The starting design is an antibody Fv modelled against a 2'-5' RNA ligase.

Starting design: VH: QVQLKESGPGLVAPSQSLSITCTVSGFLLDFFGVNWIRQPPGKGLEWLGMILDDGEKFYNSALKSRLSITKDNSKSQVFLKMNSLQTDDTARYYCARTISIDGRDVAPDYWGQGTLVTVSA VL: DIQMTQTTSSLSASLGDRVTISCRASHDIDNYLNWYQQKPDGTLKLLIYYAENLASGVPSRFSGSGSGTDYSLTISNLEQEDVATYFCQQSFTDPATFGGGTKLEIK

Target: MHSLELLLDPASDEAVRDEWRVLSAAGLPSQGDHAGTSNAPHVTLVARPGLDPAADPRLLPLSAALPLPAELGGLLLFGAPPRGLVLVRPVVVTGELLDLHARVHESLGGAGDVPHTVPGRWTPHVTLASRLTPEQVARAVDALADADIPSTRPVVLSQLRRWDPSTGAIIALGPVTADEGDGAGRRPRRSGERTRDGLE

Structure prediction before any mutation:
């Protein structure tokens, strides 16, 4: 799936990666098991079989809504056996988050959105693991509790990107960080592997 | 352009093993899964199994003991092996790319042309 | 296993017609239902995924609908190139299973 994604700020990113490592250390499926530098905690705004790169200029200005403070909620399950359950943390829904999501979809137009990404029916979330059995979900809950992972946490949504799985390319859609200072849009830094998750 | 092409032996004797290679282009096996599906002559479609982007495999439970799916991402190839062939394994064998939704593999979207395998004494 | 039933095995229609092909699952499949077109030469392509989403490059005269156990593929303004066998398939649970197919012919 091609996707538009919100990345987290460095501190929030590390906190989610810590949860990924807790699951891996327990011998459980984890989003952290995917190789590649494109694998990052993210919130999917749009997932479609294709996204036209010509839309990027219309999407770039929407990143002015970032950085956006948010909150990750408690554990949530998507999916079903036997293809497995998907363990996620929902993002607490706010008016600003819904407005950004609606504006992104308006700028794209069209259809072909995957479930749970359509305006009015969106369940924003960050994926921890995919393809879990019910027994593995129980073990995941225990592992996170044993590692004193908090049940909720404040996060910051910081960057917009497009994922192109046909080439492995990541296209940065802003905002420009203070380190760059020149106001130019980001170029892809490198090809990378897309995370596998339950909702795209 | 996304393309898949199956290459197989054509004719196989009963009790022998089948090996089919799916060669893909226009996408990376690092980011997409591949299904195997067969169709006996004049009959419907049967899902055999799949291999996902991370190498995880799923098999039709009725056939699992006879099937092995592997891949080589650097060669853009997916391999199907089926053991202990019988005449009712005669079919056209297809490989097809997988789209995932919600962590579920939803649909084979691009299909190869299929390769006919005849199991005959 | 989830059984997929297409009760109509063969359908004959005229150019320009609107046709509907039905598919029934033995269990609720939560819209994890796909539609495929198989041309007479054996070539297969995805038409519809997740019950109602049009696959890339598929003409808008194709549409999908339904929920739960009952699903339909509709072809509006039938064209000669639509001569094919149409299969439904569930991807809700393993093994993925296909309907028996509906062969569409132009009268």
């Amino acid at each position: 799936m091609h996707s538009l994604e919100l990345l987290l700020d460095p501190a929030s990113d590390e906190a989610v990666r810590d949860e990924w490592r807790v699951l891996s250390a327990a011998g459980l499926p984890s989003q952290g098991d995917h190789a590649g530098t494109s694998n990052a905690p993210h919130v999917t705004l749009v997932a479609r079989p294709g996204l036209d790169p010509a839309a990027d200029p219309r999407l770039l200005p929407l990143s002015a809504a970032l950085p956006l403070p948010a909150e990750l909620g408690g554990l949530l399950l998507f999916g079903a056996p036997p293809r497995g359950l998907v363990l996620v943390r929902p993002v607490v829904v706010t008016g600003e988050l819904l407005d950004l999501h609606a504006r992104v979809h308006e700028s794209l137009g069209g259809a072909g959105d995957v479930p749970h990404t359509v305006p009015g029916r969106w369940t924003p979330h960050v994926t921890l693991a995919s393809r879990l059995t019910p027994e593995q979900v129980a073990r995941a809950v225990d592992a996170l509790a044993d590692a004193d992972i908090p049940s909720t946490r404040p996060v910051v949504l910081s960057q917009l990107r497009r994922w192109d799985p046909s080439t492995g390319a990541i296209i940065a859609l802003g905002p420009v960080t203070a380190d760059e200072g020149d106001g130019a849009g980001r170029r892809p830094r490198r090809s990378g592997e897309r995370t596998r998750d339950g909702l795209e | 352009q996304v393309q898949l092409k199956e290459s197989g032996p054509g004719l196989v004797a009963p009790s022998q093993s089948l090996s089919i290679t799916c060669t893909v282009s226009g996408f990376l096996l690092d980011f997409f899964g591949v299904n195997w599906i067969r169709q006996p002559p004049g009959k419907g479609l049967e899902w055999l199994g799949m291999i996902l982007d991370d190498g995880e495999k799923f098999y039709n439970s009725a056939l699992k003991s006879r099937l092995s799916i592997t891949k080589d991402n650097s060669k853009s190839q997916v391999f199907l092996k089926m053991n202990s062939l019988q005449t009712d394994d005669t079919a056209r064998y297809y490989c097809a790319r997988t789209i995932s939704i919600d962590g579920r593999d939803v649909a084979p979207d691009y299909w190869g042309q299929g390769t006919l395998v005849t199991v005959s004494a | 296993d989830i059984q997929m039933t297409q009760t109509t095995s063969s359908l004959s229609a005229s150019l320009g017609d609107r046709v509907t092909i039905s598919c029934r699952a033995s269990h609720d499949i939560d819209n994890y239902l796909n539609w495929y077109q198989q041309k007479p030469d054996g070539t297969l392509k995805l038409l519809i995924y997740y019950a109602e989403n049009l696959a890339s490059g598929v003409p808008s005269r194709f549409s999908g609908s339904g929920s739960g156990t009952d699903y339909s593929l509709t072809i509006s303004n039938l064209e000669q190139e639509d001569v094919a066998t149409y299969f439904c398939q569930q991807s809700f649970t393993d093994p993925a299973t296909f309907g028996g197919g509906t062969k569409l012919e132009i009268k």

All structures and binding outcomes here come from computational prediction, not from measurement. Numbering runs sequentially along each chain. Binder residues are marked VH or VL, and unmarked residues belong to the target.

In CDR-H1, VH Leu28 rests on Thr167, VH Phe31 on Trp163 and Pro165, and VH Phe32 on Pro165. Acidic side chains pair with target arginines: VH Asp53 and VH Asp54 with Arg196, VH Glu56 with Arg131, and VH Asp105 and VL Asp94 with Arg83. VH Ile101 and VL Tyr50 both lie against Pro115. Each mutant is built on and compared with the reference, the best design so far.

## VH Leu28 to Tyr, VH Asp53 to Val

With these changes, the target is predicted to find the binder a looser partner. The tyrosine gives up leucine's contact with Thr167 and only grazes Ser166. The valine lies against Asp197, and the salt bridge to Arg196 is gone as the pose shifts. Either loss could matter, and the reference stays.

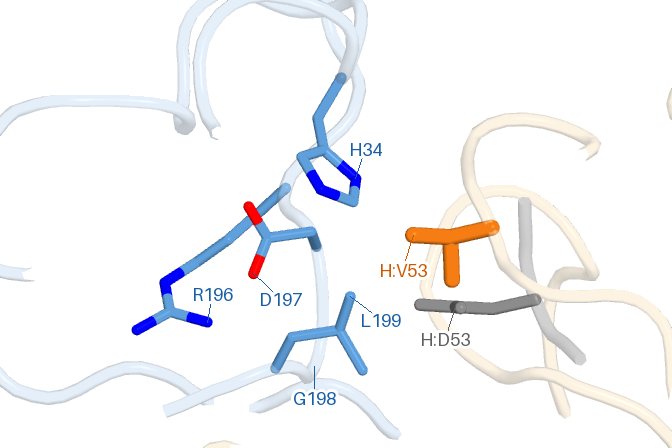
VH Asp53 to Val, with the old side chain gray, the new one orange, and target residues including Arg196 and Asp197 blue. These views use one predicted model apiece and draw its polar contacts as dashes; the text follows the consensus of the predictions, so the two can differ.

## VH Phe32 to Ile

Following this change, the modelled complex shows essentially unchanged binding. Isoleucine meets Pro165 as phenylalanine does, which suggests that this contact does not require a ring. The change is not kept.

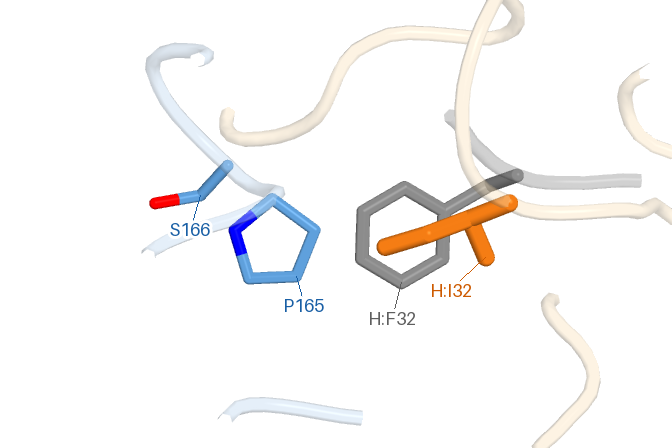
VH Phe32 to Ile beside target Pro165 and Ser166.

## VH Asp102 to Lys

This mutant is expected to bind far less strongly. The aspartate hydrogen-bonds to His116, touches Leu199 and pairs its backbone with Gly198. The lysine mutant cannot be placed reliably, so its contacts are unknown, though a long, positive side chain may suit this site poorly. The reference stands.

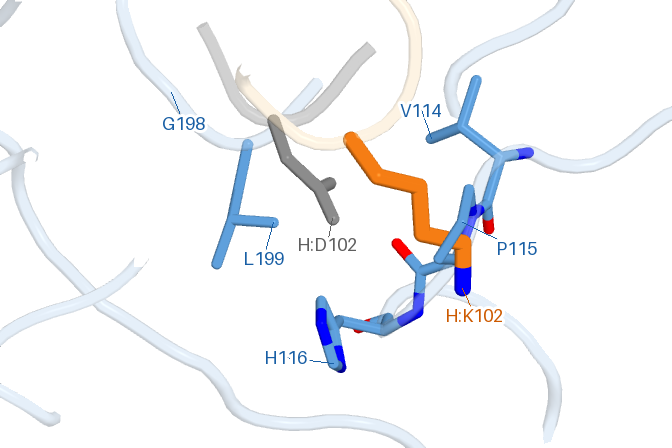
VH Asp102 to Lys, laid onto the reference pose near target His116, Gly198 and Leu199.

## VH Phe27 to Trp, VH Ile101 to Tyr

According to the prediction, this pair makes the binder far better at holding the target. VH position 27 only brushes Ser166 with either ring. Where isoleucine touched Pro115, VH Tyr101 reaches Thr44, Ala47, Val114 and Thr117. The pose shifts, and VH Asp102 gains hydrogen bonds to His125 and Thr127.

The larger side chain plausibly seats CDR-H3 more fully, although neither change is tested alone. This mutant becomes the reference.

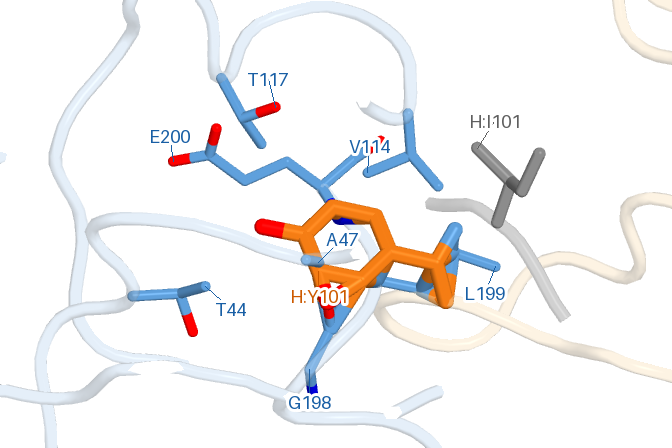
VH Ile101 to Tyr among target Thr44, Ala47, Val114 and Thr117.

## VL Asn53 to Val

Against the reference, this change is predicted to give a better binder. Valine keeps asparagine's contact with Gly112 and adds Pro115, whose nonpolar ring probably suits a small hydrophobic neighbour. As the pose adjusts, VL Tyr50 gains Val114 and VH Leu28 gains Ser166, while some contacts lapse, including that of VH Tyr101 with Thr44. The valine is carried forward.

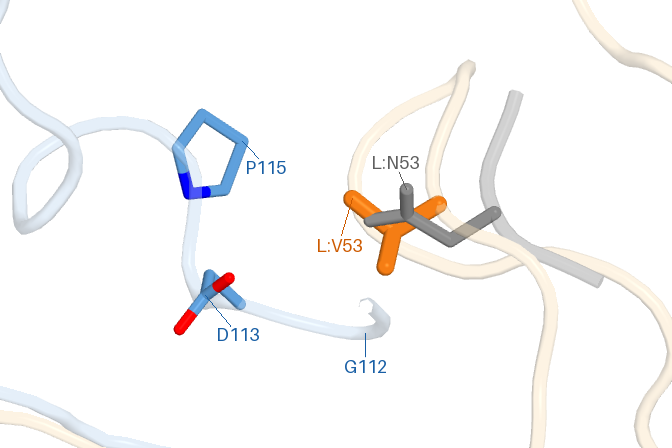
VL Asn53 to Val beside target Gly112, Asp113 and Pro115.

## VL Tyr50 to Asp, VL Asp94 to Pro

This mutant's affinity is estimated to be far lower than that of the reference. At VL position 50, aspartate still touches Pro115 but loses Val114, putting a charge where a ring covered nonpolar surface. VL Pro94 forfeits the salt bridge to Arg83 and finds no lasting partner. New salt bridges from CDR-H2 in the shifted pose apparently do not compensate. Both changes are dropped.

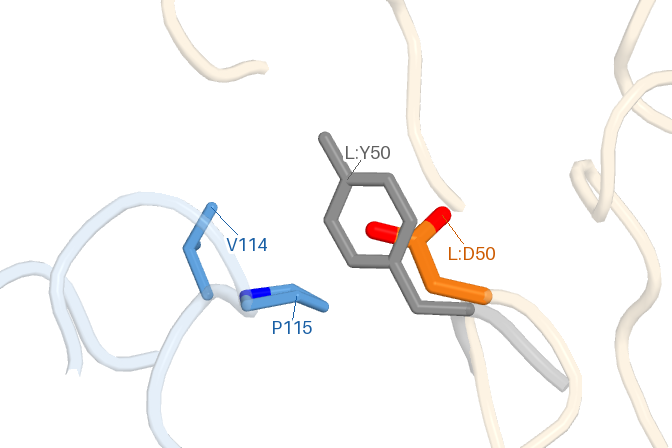
VL Tyr50 to Asp beside target Val114 and Pro115.

## VH Phe58 to Trp

If this change is made, the target is expected to find the binder much the same partner. Phenylalanine lies against Arg131, whereas tryptophan lies against Arg83. Trading one ring-to-arginine contact for another seems an even exchange, and the reference keeps phenylalanine.

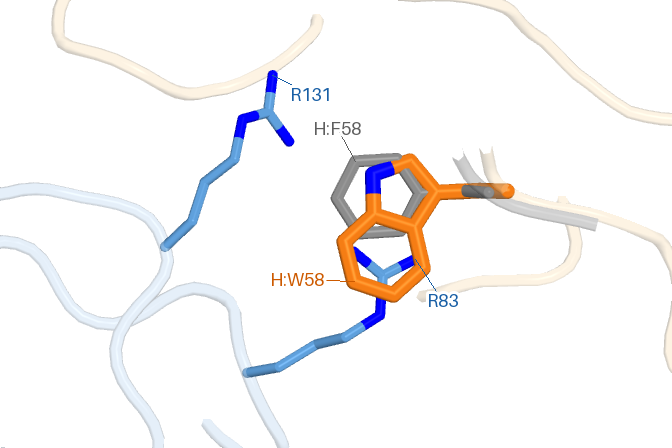
VH Phe58 to Trp with target Arg83 and Arg131.

## VH Asp30 to Asn, VL Val53 to Ile

Following these changes, the complex shows impaired binding in the prediction. VH position 30 has no stable target contact in either form. VL Ile53 keeps Gly112 and Pro115 and adds Val114, but VL Tyr50 loses Val114 and VH Leu28 loses Ser166. The extra methyl group may crowd the tyrosine, though removing the VH charge could also matter. Neither change is kept.

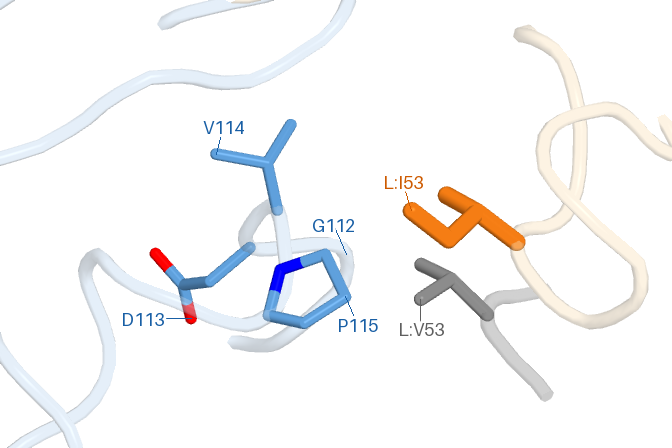
VL Val53 to Ile near target Gly112, Val114 and Pro115.

## VH Leu28 to Arg, VH Asp30 to Leu, VH Phe32 to Ile, VH Phe58 to Trp

As modelled, this mutant probably binds far less strongly. VH Arg28 only skims Ser166 and Thr167, where leucine sat snugly, and VH Ile32 nearly loses Pro165 in the shifted pose. VH position 30 still has no settled partner, and VH Trp58 stays on Arg131.

The changes at VH positions 32 and 58 were each about neutral alone, so suspicion falls on the other two or on the combination. The reference is unchanged.

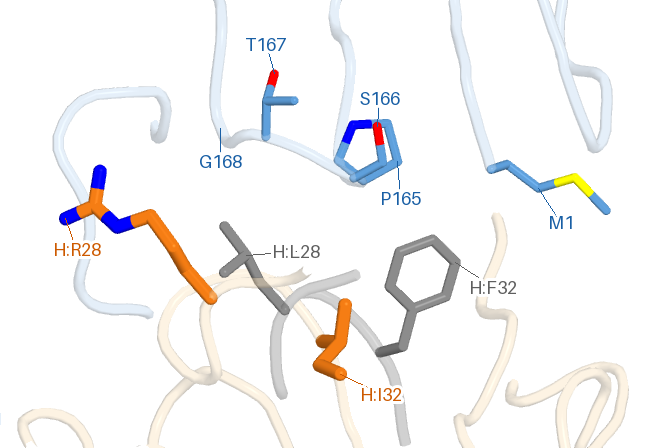
VH Leu28 to Arg and VH Phe32 to Ile near target Pro165, Ser166 and Thr167.

## VH Asp105 to Pro

According to the prediction, this change makes the binder better at holding the target. Proline surrenders the salt bridge to Arg83 and makes no persistent contact itself. However, VH Asp102 gains contact with Val86 and a backbone hydrogen bond to Ser130, while VH Phe58 leaves Arg131. Proline restricts the backbone and may hold CDR-H3 in a shape worth more than the lost charge pair. This mutant is the new reference.

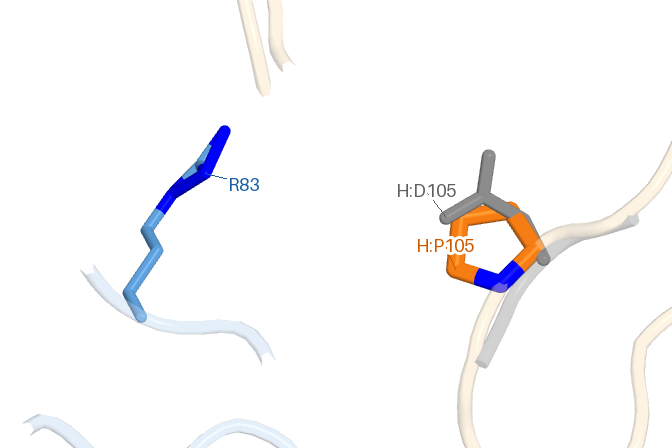
VH Asp105 to Pro beside target Arg83.

## VL Val53 to His

Against the reference, this change is predicted to leave a much poorer binder. Histidine replaces valine's packing against Gly112 and Pro115 with a hydrogen bond to the Asp113 backbone, and neighbouring VL Glu52 loses its salt bridge to Arg121. Together with the asparagine and isoleucine results, this suggests a site suited to a small, nonpolar side chain. Valine stays.

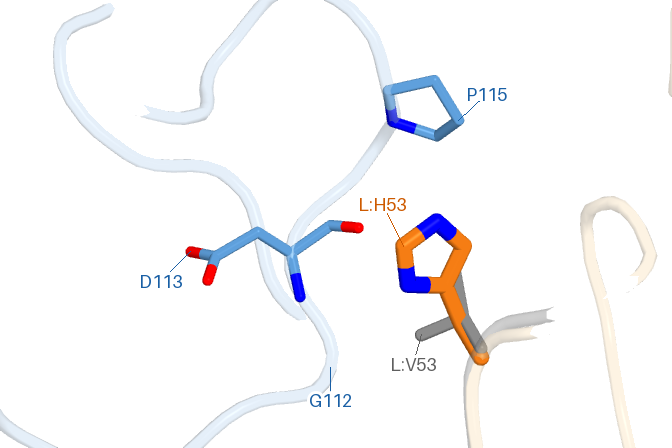
VL Val53 to His beside target Gly112, Asp113 and Pro115.

## VH Asp102 to Glu, VH Arg104 to Leu, VL Tyr32 to Leu, VL Ser91 to Gln

This mutant's affinity is estimated to be higher than that of the reference. VH Glu102 preserves the aspartate's contacts with Val86, His125, Thr127 and Ser130. VH Leu104 keeps Val86 but trades Gly79 and a hydrogen bond to the Gly84 backbone for packing against Arg83 and Arg131. The two VL positions, previously without stable contacts, now engage Arg83, VL Leu32 by packing and VL Gln91 by a backbone hydrogen bond.

Removing a positive charge near target arginines may help, but no single change can be credited. All four enter the reference.

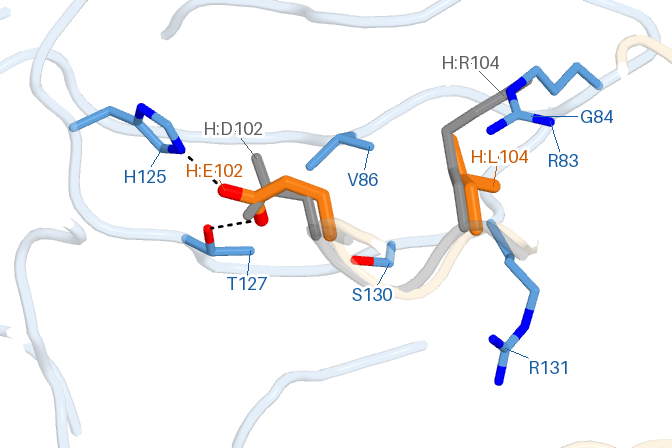
VH Asp102 to Glu and VH Arg104 to Leu among target Arg83, Val86, His125, Thr127 and Arg131.

## VH Arg97 to Lys

This mutant is expected to bind about as strongly as the reference. Arginine only grazes Pro49 and Ser166, and lysine makes no lasting contact. With the charge conserved, there seems little to lose. The reference retains arginine.

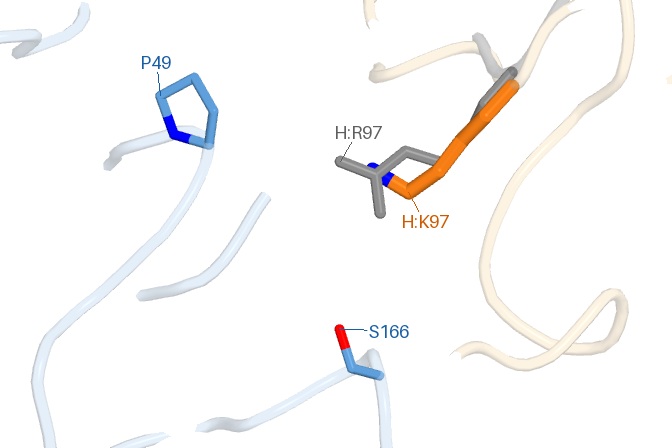
VH Arg97 to Lys near target Pro49 and Ser166.

## VH Phe31 to Thr, VH Pro105 to Phe, VL Tyr49 to Lys, VL Phe92 to Gln

With these changes, the target is predicted to find the binder a far looser partner. In the reference, VH Phe31 covers Trp163, Pro165, Gly168 and Arg194, VL Tyr49 rests on Pro49 and hydrogen-bonds to the Gly112 backbone, and VL Phe92 meets Pro82 and Arg83. Their polar replacements make only glancing contacts. VH Phe105 also lacks the backbone hydrogen bond to Arg83 that proline makes in the current reference.

The pose shifts, and VH Leu28 and VH Phe32 lose their packing too. The missing rings are a likely cause, though the individual costs cannot be separated. Nothing is carried forward.

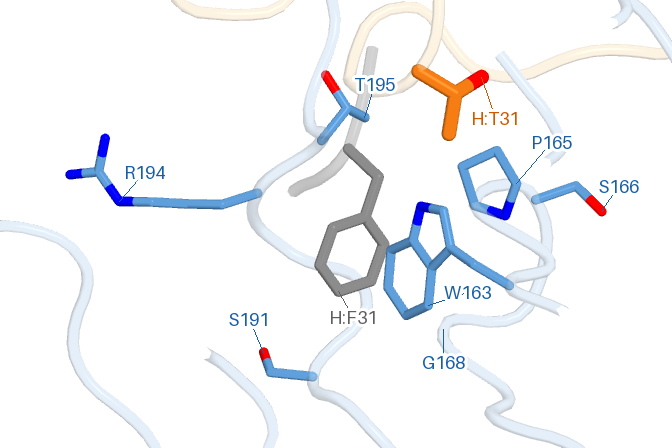
VH Phe31 to Thr near target Trp163, Pro165, Gly168 and Arg194.

## VH Gly55 to Ala, VH Arg97 to Trp

Following these changes, the modelled complex shows severely impaired binding. VH position 55 has no steady partner before or after, and tryptophan loses arginine's faint contacts with Pro49 and Ser166. Elsewhere, VH Leu104 leaves Arg83. These small differences do not explain so large a drop, and strain within the binder's loops is only a possibility. The reference stays.

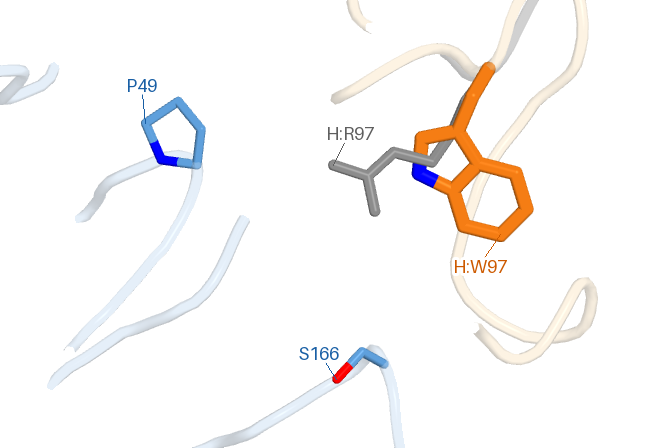
VH Arg97 to Trp near target Pro49 and Ser166.

## The best design and what the target wants

The best design carries VH Trp27, VH Tyr101, VH Glu102, VH Leu104, VH Pro105, VL Leu32, VL Val53 and VL Gln91. It is predicted to bind far better than the start, and its interface is modelled with confidence.

Final design: VH: QVQLKESGPGLVAPSQSLSITCTVSGWLLDFFGVNWIRQPPGKGLEWLGMILDDGEKFYNSALKSRLSITKDNSKSQVFLKMNSLQTDDTARYYCARTISYEGLPVAPDYWGQGTLVTVSA VL: DIQMTQTTSSLSASLGDRVTISCRASHDIDNLLNWYQQKPDGTLKLLIYYAEVLASGVPSRFSGSGSGTDYSLTISNLEQEDVATYFCQQQFTDPATFGGGTKLEIK

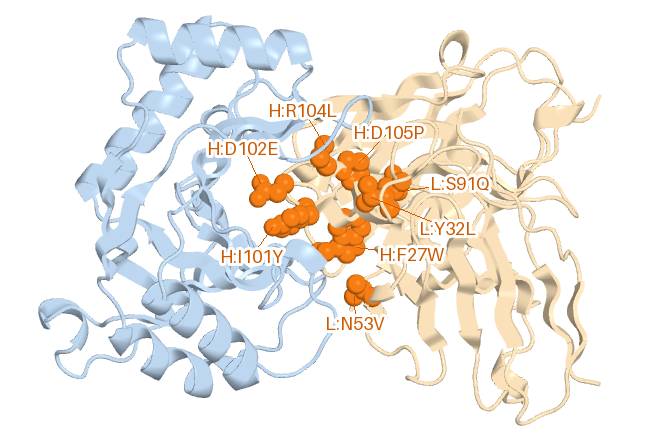
The final complex, with the target pale blue, the binder pale orange and side chains that differ from the start as orange spheres.

In CDR-H3, the predictions favor tyrosine at VH 101 against Ala47, Val114 and Thr117, an acidic side chain at VH 102 for His125 and Thr127, and proline at VH 105. Around Arg83 and Arg131, they favor a combination that includes leucines at VH 104 and VL 32, with CDR-H2 acids supplying salt bridges to Arg131.

The target's prolines appear to want nonpolar cover: rings at VH 31, VL 49, VL 50 and VL 92, a hydrophobic side chain at VH 32, and a compact valine at VL 53. The predictions argue against lysine at VH 102 and histidine or asparagine at VL 53. Less certainly, because the changes came in groups, they also disfavor making those rings polar, replacing VH Leu28 with a larger residue, and adding bulk at VH 55 and VH 97.